Designing a minibinder against MraZ

A phenylalanine, next in sequence to a tryptophan and an arginine on one strand, is the most distinctive residue of this site on MraZ, a bacterial transcriptional regulator. The target comes from the FCB group of bacteria, and the sequence used may be a single domain of the protein. The binder is a helical minibinder of 66 residues. All structures here are computed, and every change in binding is a prediction rather than a measurement.

Target sequence: MPDEIPQFIGEYEDVPVDPKGRLIVPLAIRKELPLGVNSFVVARWFDGCLAGFDPGVWHRVLQQLLALDGGQRQARQLRRSVAGGAMEAKIDRQGRLLIPRKLLDRANIMERATVSGAIDHVEIWNPARYVEYMNETDQRLEEIVETYGLR

Starting binder: VDLLERVGEGNPELAELATQYLAFRYLIRHRIETTTNPGLRRMYQRTLERVSARLEEKMEEVAREQ

The predicted pose of the binder on its target:
């Protein structure tokens, strides 16, 4: 049976980001993390955003690399590079996710962010870039609705 | 596979793309395995193929710039 992946849903615009890189993760998103998990693994994602993964899910992504030829130098370097491309970001008791400023800067996230549940991960966006991205995908959503009978 | 071997040559941009590739494929395969809606499954299968091909192409492009 496939392992569980938390399901994150909801779109939260204009979430403040403080100078230290903290932002409130909405409760509807945080509550889907497994019991006792108080972090997201954060990495650069598609279209210039950041993705946040449940740490258990990230562990399983990394385990895919163990199926490669584990004796090869390249395989070890790949595992190290992929593991180093993400950072665990803690969620404090107030629900604030602390993201390293350098990572936010690479995504052009300054004082505001849009936080979006993308079902099996969370996305954190520069707000203007998010609007641009959503405009680019409107055609695709209409196509999905027509194809799959979603009303 | 061939593109993953190139990542081992110390290119940070290529490593980032490989990370996205591996994470994306894991997540979309999980959706394919767990959805009960045949229409969504077909959509996910097409997405897996299309996005994988695009990422492979981008990784090849970045690798050639070496």
């Amino acid at each position: 049976m496939p392992d569980e992946i938390p399901q994150f849903i909801g779109e939260y615009e204009d979430v403040p980001v403080d100078p230290k890189g903290r932002l409130i993760v909405p409760l509807a998103i945080r509550k889907e993390l497994p019991l006792g998990v108080n972090s997201f693994v954060v990495a650069r994602w598609f279209d210039g955003c950041l993705a946040g993964f449940d740490p258990g899910v990230w562990h399983r992504v990394l385990q895919q690399l163990l199926a490669l030829d584990g004796g090869q130098r390249q395989a070890r370097q790949l595992r190290r590079s992929v593991a180093g491309g993400a950072m665990e970001a803690k969620i404090d008791r107030q629900g604030r996710l602390l993201i390293p400023r350098k990572l936010l800067d690479r995504a052009n996230i300054m004082e505001r962010a849009t936080v979006s549940g993308a079902i099996d991960h969370v996305e954190i966006w520069n707000p203007a870039r998010y609007v641009e991205y959503m405009n680019e995908t409107d055609q695709r959503l209409e196509e999905i609705v027509e194809t799959y009978g979603l009303r | 596979v061939d593109l993953l071997e190139r990542v081992g040559e110390g290119n940070p941009e290529l490593a980032e793309l490989a990370t996205q590739y591996l994470a994306f494929r894991y997540l979309i395969r999980h959706r394919i395995e767990t959805t009960t809606n045949p229409g969504l499954r077909r959509m996910y299968q097409r997405t897996l193929e299309r996005v994988s091909a695009r990422l492979e192409e981008k990784m090849e492009e970045v690798a050639r710039e070496q």

In the starting model, the binder's second helix runs past the target's R44, W45 and F46 and along a nonpolar surface that includes F53, V57, W58 and V61. The first helix touches the target's L78, and the third reaches F46 and Y148. Each mutant carries one binder substitution and is compared with the running best, which is initially the starting binder.

R31G, in the second helix, is predicted to be strongly deleterious. The binder's R31 forms a salt bridge with the target's D120, and with glycine in its place the binder cannot be docked with any confidence. Glycine removes the positive charge and is also a poor helix former, so the cause may be the lost ion pair, a less stable helix, or both. R31 stays.

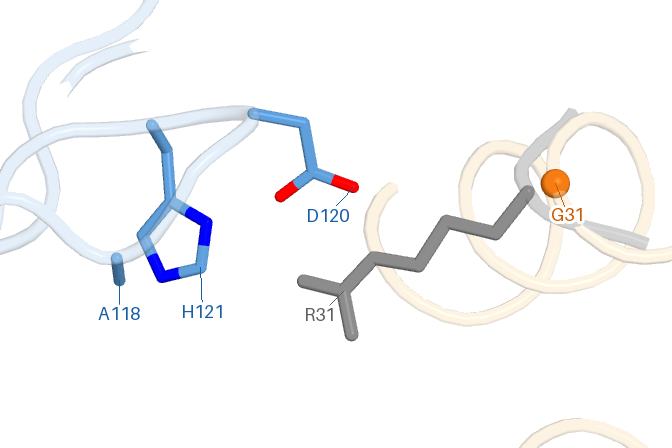
R31G near the target's A118, D120 and H121, with the mutant laid onto the earlier pose; in the close-ups the old side chain is gray, the new one orange and target residues blue. In every panel, a dashed line is a polar contact in that particular model; some don't hold up in repeat predictions, and the text doesn't count them.

Q20M is expected to enhance affinity. Q20, in the second helix, lies against the target's W45 and F46 and hydrogen bonds to the backbone of R44 and W45. Methionine gives up those hydrogen bonds but keeps both aromatic contacts, and the binder's V51 now reaches F46 too. A flexible nonpolar side chain probably suits these rings better than an amide, which is costly to strip of water. This mutant becomes the running best.

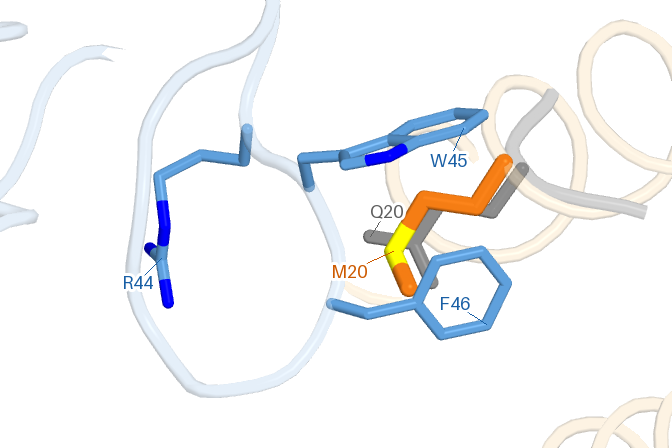
Q20M beside the target's R44, W45 and F46.

The L27M mutant is a poorer predicted binder. In the running best, L27 of the second helix rests against the target's D120, and methionine keeps that contact while reaching F53 and V57 as well. The added contacts do not explain the decline, though the more flexible methionine may cost more to hold in place. Leucine is retained.

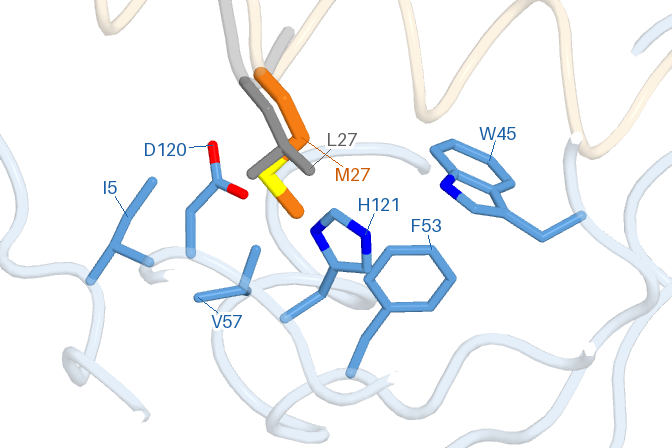
L27M among the target's I5, W45, F53, V57, D120 and H121.

L55F, in the third helix, is expected to reduce affinity sharply. L55 sits against the target's F46, whereas phenylalanine makes no consistent contact with the target, and the binder's V51 loses touch with F46 as well. Two aromatic rings can stack well, but here the larger, more rigid side chain apparently fails to fit where leucine does. The substitution is dropped.

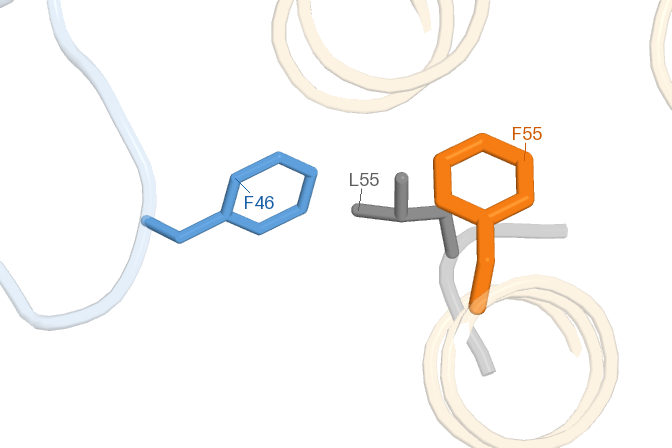
L55F and the target's F46.

E16Q is predicted to be neutral. E16, early in the second helix, leans on the target's R44 and forms salt bridges with R44 and R106. Glutamine has nearly the same shape without the charge, and it still lies against R44 and hydrogen bonds to it. A polar partner for the arginine seems to be enough here. The running best keeps E16.

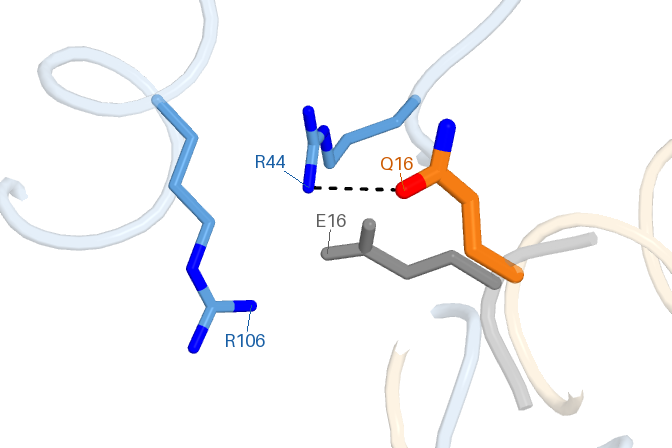
E16Q with the target's R44 and R106.

With A23M, the design is expected to be a stronger binder. The small A23 in the middle of the second helix touches the target's W45 and F53. Methionine keeps both and extends to W58 and V61, although the binder's Y26 no longer lies against the target's R60. The longer side chain probably fills nonpolar space that alanine leaves empty. The new running best carries Q20M and A23M.

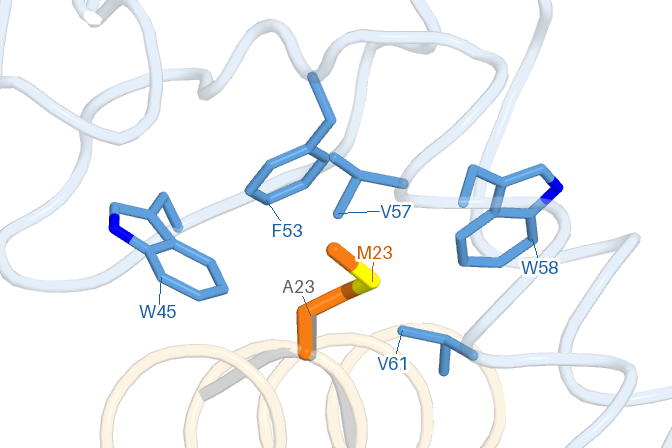
A23M among the target's W45, F53, V57, W58 and V61.

P12F, in the loop between the first two helices, is predicted to be beneficial. Proline has no lasting contact with the target, while phenylalanine lies against R44, and an aromatic ring is a good partner for arginine's flat, charged end. The binder also shifts on the target. Its L3 now meets F46, and its R6 meets D47 while coming close to the like charge of R129. Meanwhile the binder's L4 and V7 leave L78, and its T19 loses a hydrogen bond to the backbone of V82. The gain may come from the new ring, from the repositioning, or from both. P12F joins the two methionines in the running best.

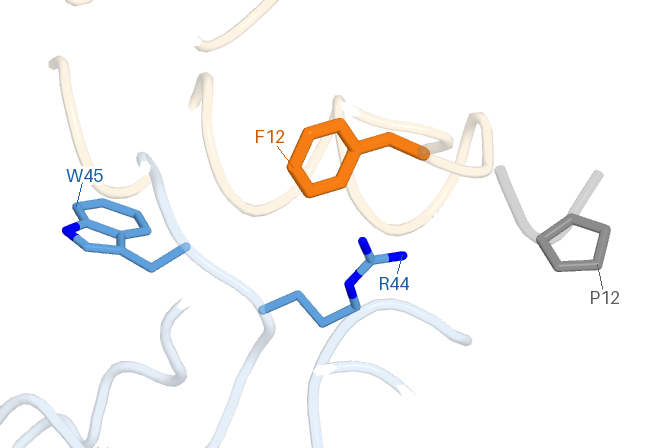
P12F by the target's R44 and W45, with the old binder laid onto the new pose.

The substitution F24A is predicted to be harmless. F24, in the second helix, contacts the target's F46, and alanine still touches F46 and also meets W45. The binder's T19 regains its hydrogen bond to the V82 backbone, while its V51 loses F46. The large ring thus appears dispensable, and losing the V51 contact is unlikely to account by itself for the result with L55F. With no gain, F24 stays.

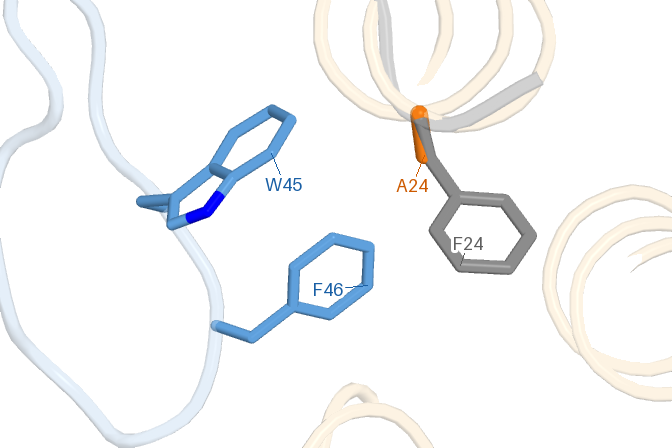
F24A next to the target's W45 and F46.

I28Y leaves predicted affinity about the same. Although position 28 is on the second helix beside L27, neither isoleucine nor tyrosine makes a steady contact with the target, so the added ring presumably has nothing to engage. The running best is unchanged.

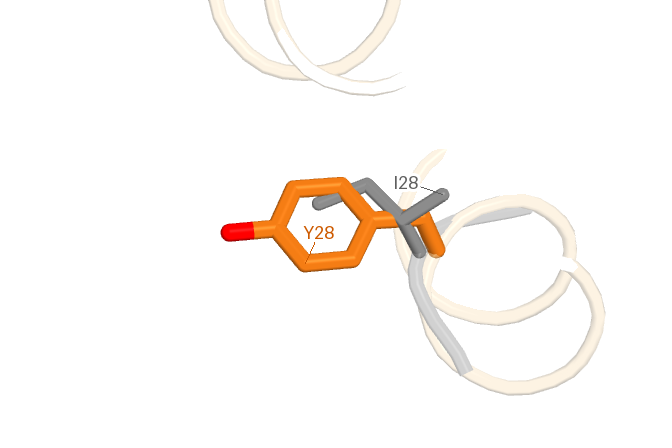
I28Y, with no target residue close enough to be drawn.

For N37S, the predicted effect is neutral. N37, in the loop after the second helix, only grazes the target's L150, and the shorter serine has no regular partner there. So marginal a contact probably contributes little, and the substitution is not kept.

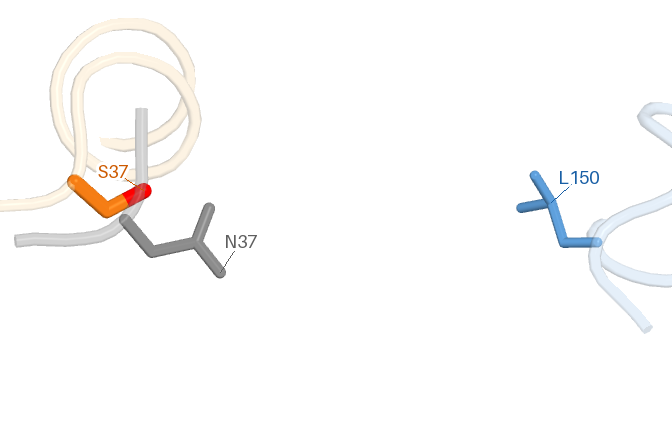
N37S near the target's L150.

V1Q is expected to make no real difference to binding. Neither valine nor glutamine at the binder's N terminus holds on to the target, which is consistent with a nonpolar and a polar side chain serving equally well. V1 remains.

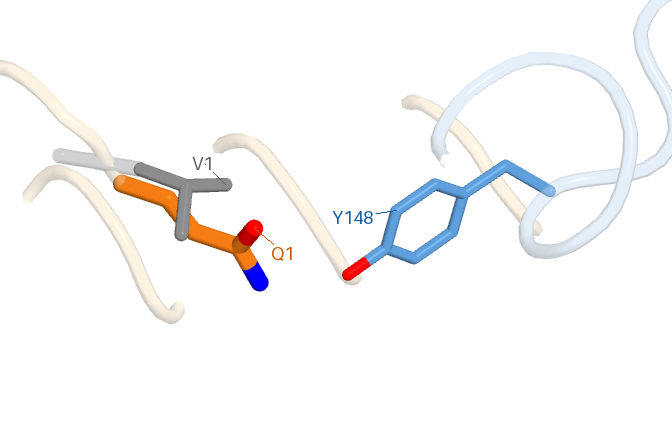
V1Q and the target's Y148.

The L4V mutant is neither a better nor a poorer predicted binder. L4, in the first helix, has been off the target since the shift that came with P12F, and the smaller valine is off it too. The binder's E13 comes to rest against the target's R106, with no evident benefit. The substitution is not carried forward.

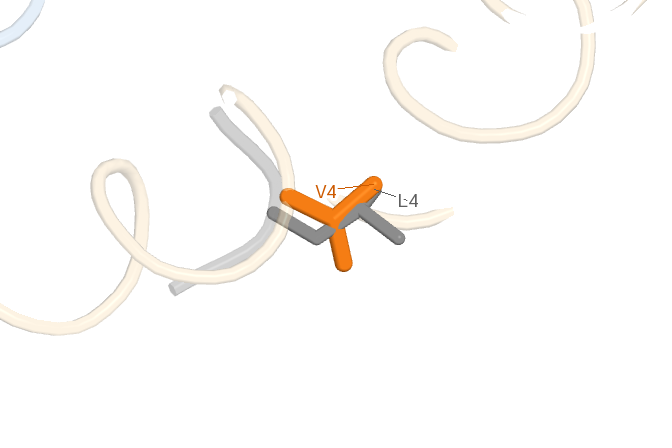
L4V, with no target residue near enough to be shown.

R6K, in the first helix, is predicted to be neutral. R6 lies against the target's D47 and forms salt bridges with D47 and E136, but it is also near the positive R129 and R140. Lysine keeps the contact with D47, the bridge to E136 and the proximity to R129. It loses the bridge to D47 and is no longer close to R140, so a lost attraction and a relieved repulsion may roughly cancel. R6 is retained.

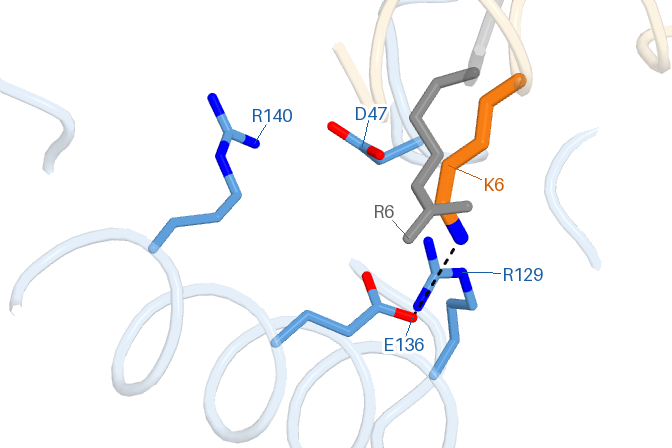
R6K among the target's D47, R129, E136 and R140.

A18G is expected to leave affinity essentially unchanged. A18, in the second helix, just brushes the target's L78, S81 and V82, and glycine makes no steady contact. The methyl group seems to add little. This helix can evidently accept a glycine in the model, at least at this position, but the running best keeps alanine.

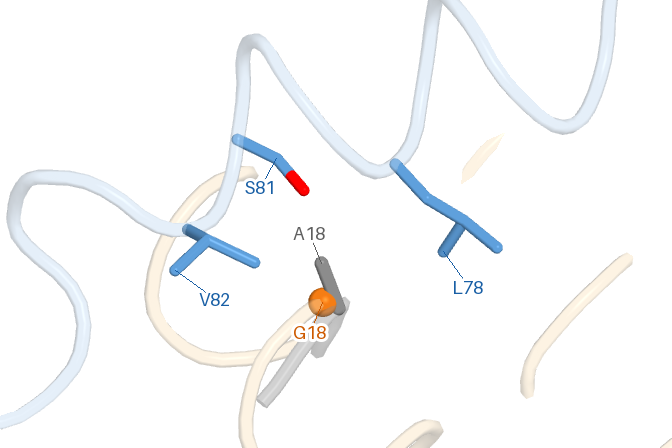
A18G facing the target's L78, S81 and V82.

Predicted binding holds steady with N11Y, in the loop before the second helix. N11 hydrogen bonds to the target's R44 through its backbone, a contact that tyrosine preserves while adding a backbone hydrogen bond to R106. The binder's L3 loses F46, and its R6 no longer rests on D47. These changes may offset one another, or each may matter little. N11 stays.

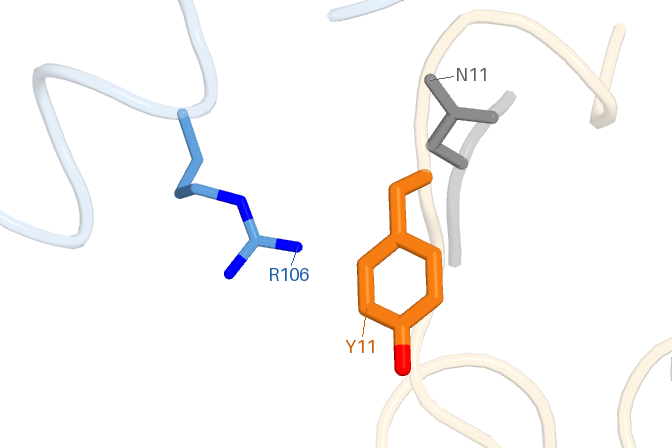
N11Y near the target's R106.

E13Q, in the same loop, is predicted to be harmless. E13 forms a salt bridge with the target's R106, which the uncharged glutamine only just reaches. As with E16Q, removing one charge near the target's arginines costs little, perhaps because water competes for these ion pairs. The running best keeps E13.

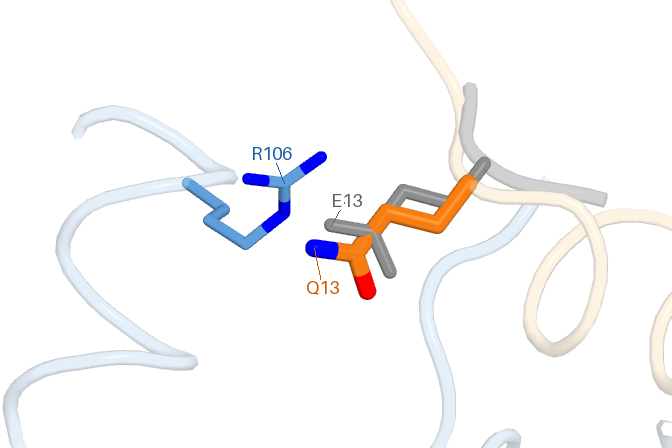
E13Q and the target's R106.

M20Q, which restores the original glutamine, is expected to give a weaker binder. Both residues lie against the target's W45 and F46. Glutamine recovers a hydrogen bond to the R44 backbone, and the binder's T19 again bonds to the V82 backbone. The binder's L3 leaves F46, and its R6 stops resting on D47 and moves away from R129. N11Y loses the same L3 and D47 contacts without a predicted penalty, which points to position 20 itself as the likely cause. Methionine is now favored over glutamine in two backgrounds, and it stays.

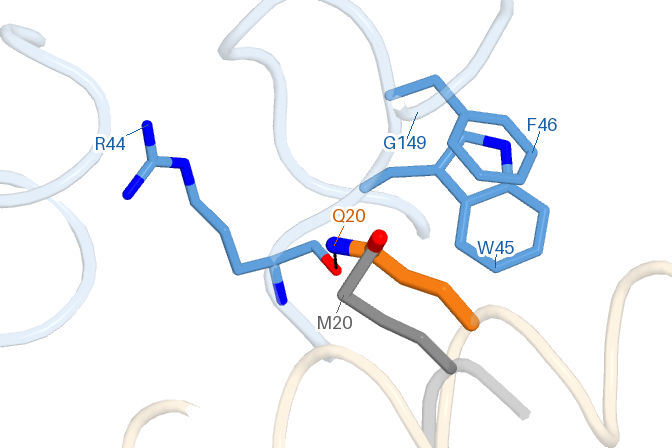
M20Q with the target's R44, W45, F46 and G149.

The best design overall carries P12F, Q20M and A23M. It is a far better predicted binder than the starting design, and its interface is modelled with confidence.

Final binder: VDLLERVGEGNFELAELATMYLMFRYLIRHRIETTTNPGLRRMYQRTLERVSARLEEKMEEVAREQ

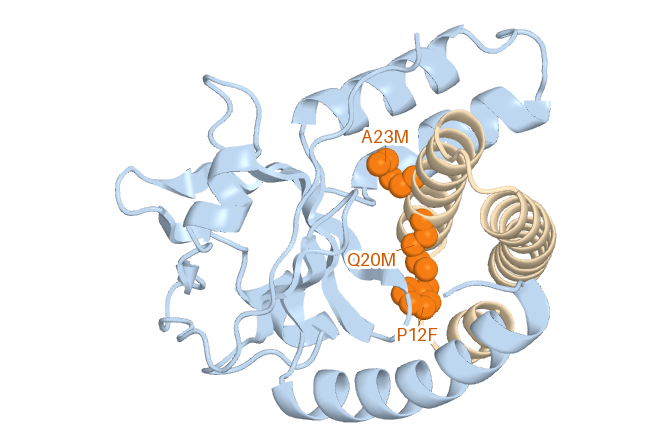
The whole final complex, with the target pale blue, the binder pale orange and the side chains that differ from the start as orange spheres.

The predictions favor a binder that covers this target's aromatic residues with well-fitted nonpolar side chains. On the binder's second helix, that means methionine at position 20 against the target's W45 and F46, even at the cost of hydrogen bonds, and methionine at 23 reaching W45, F53, W58 and V61. They also favor phenylalanine at loop position 12 against the target's R44, leucine at 27 by F53 and D120, leucine at 55 against F46, and arginine at 31 paired with D120. The binder's Y26 and H30 contact the target at both the start and the end, but their contributions are untested.

The predictions are more tolerant at binder positions 13 and 16, where either glutamate can become glutamine, at 6, which accepts lysine, and at 24, which accepts alanine. The substitutions tried at 1, 4, 11, 18, 28 and 37 also change little. What they disfavor most is glycine at 31 and phenylalanine at 55, followed by glutamine at 20 and methionine at 27. Extra bulk is predicted to help where there seems to be room for it, and touching more target residues does not by itself make a better predicted binder.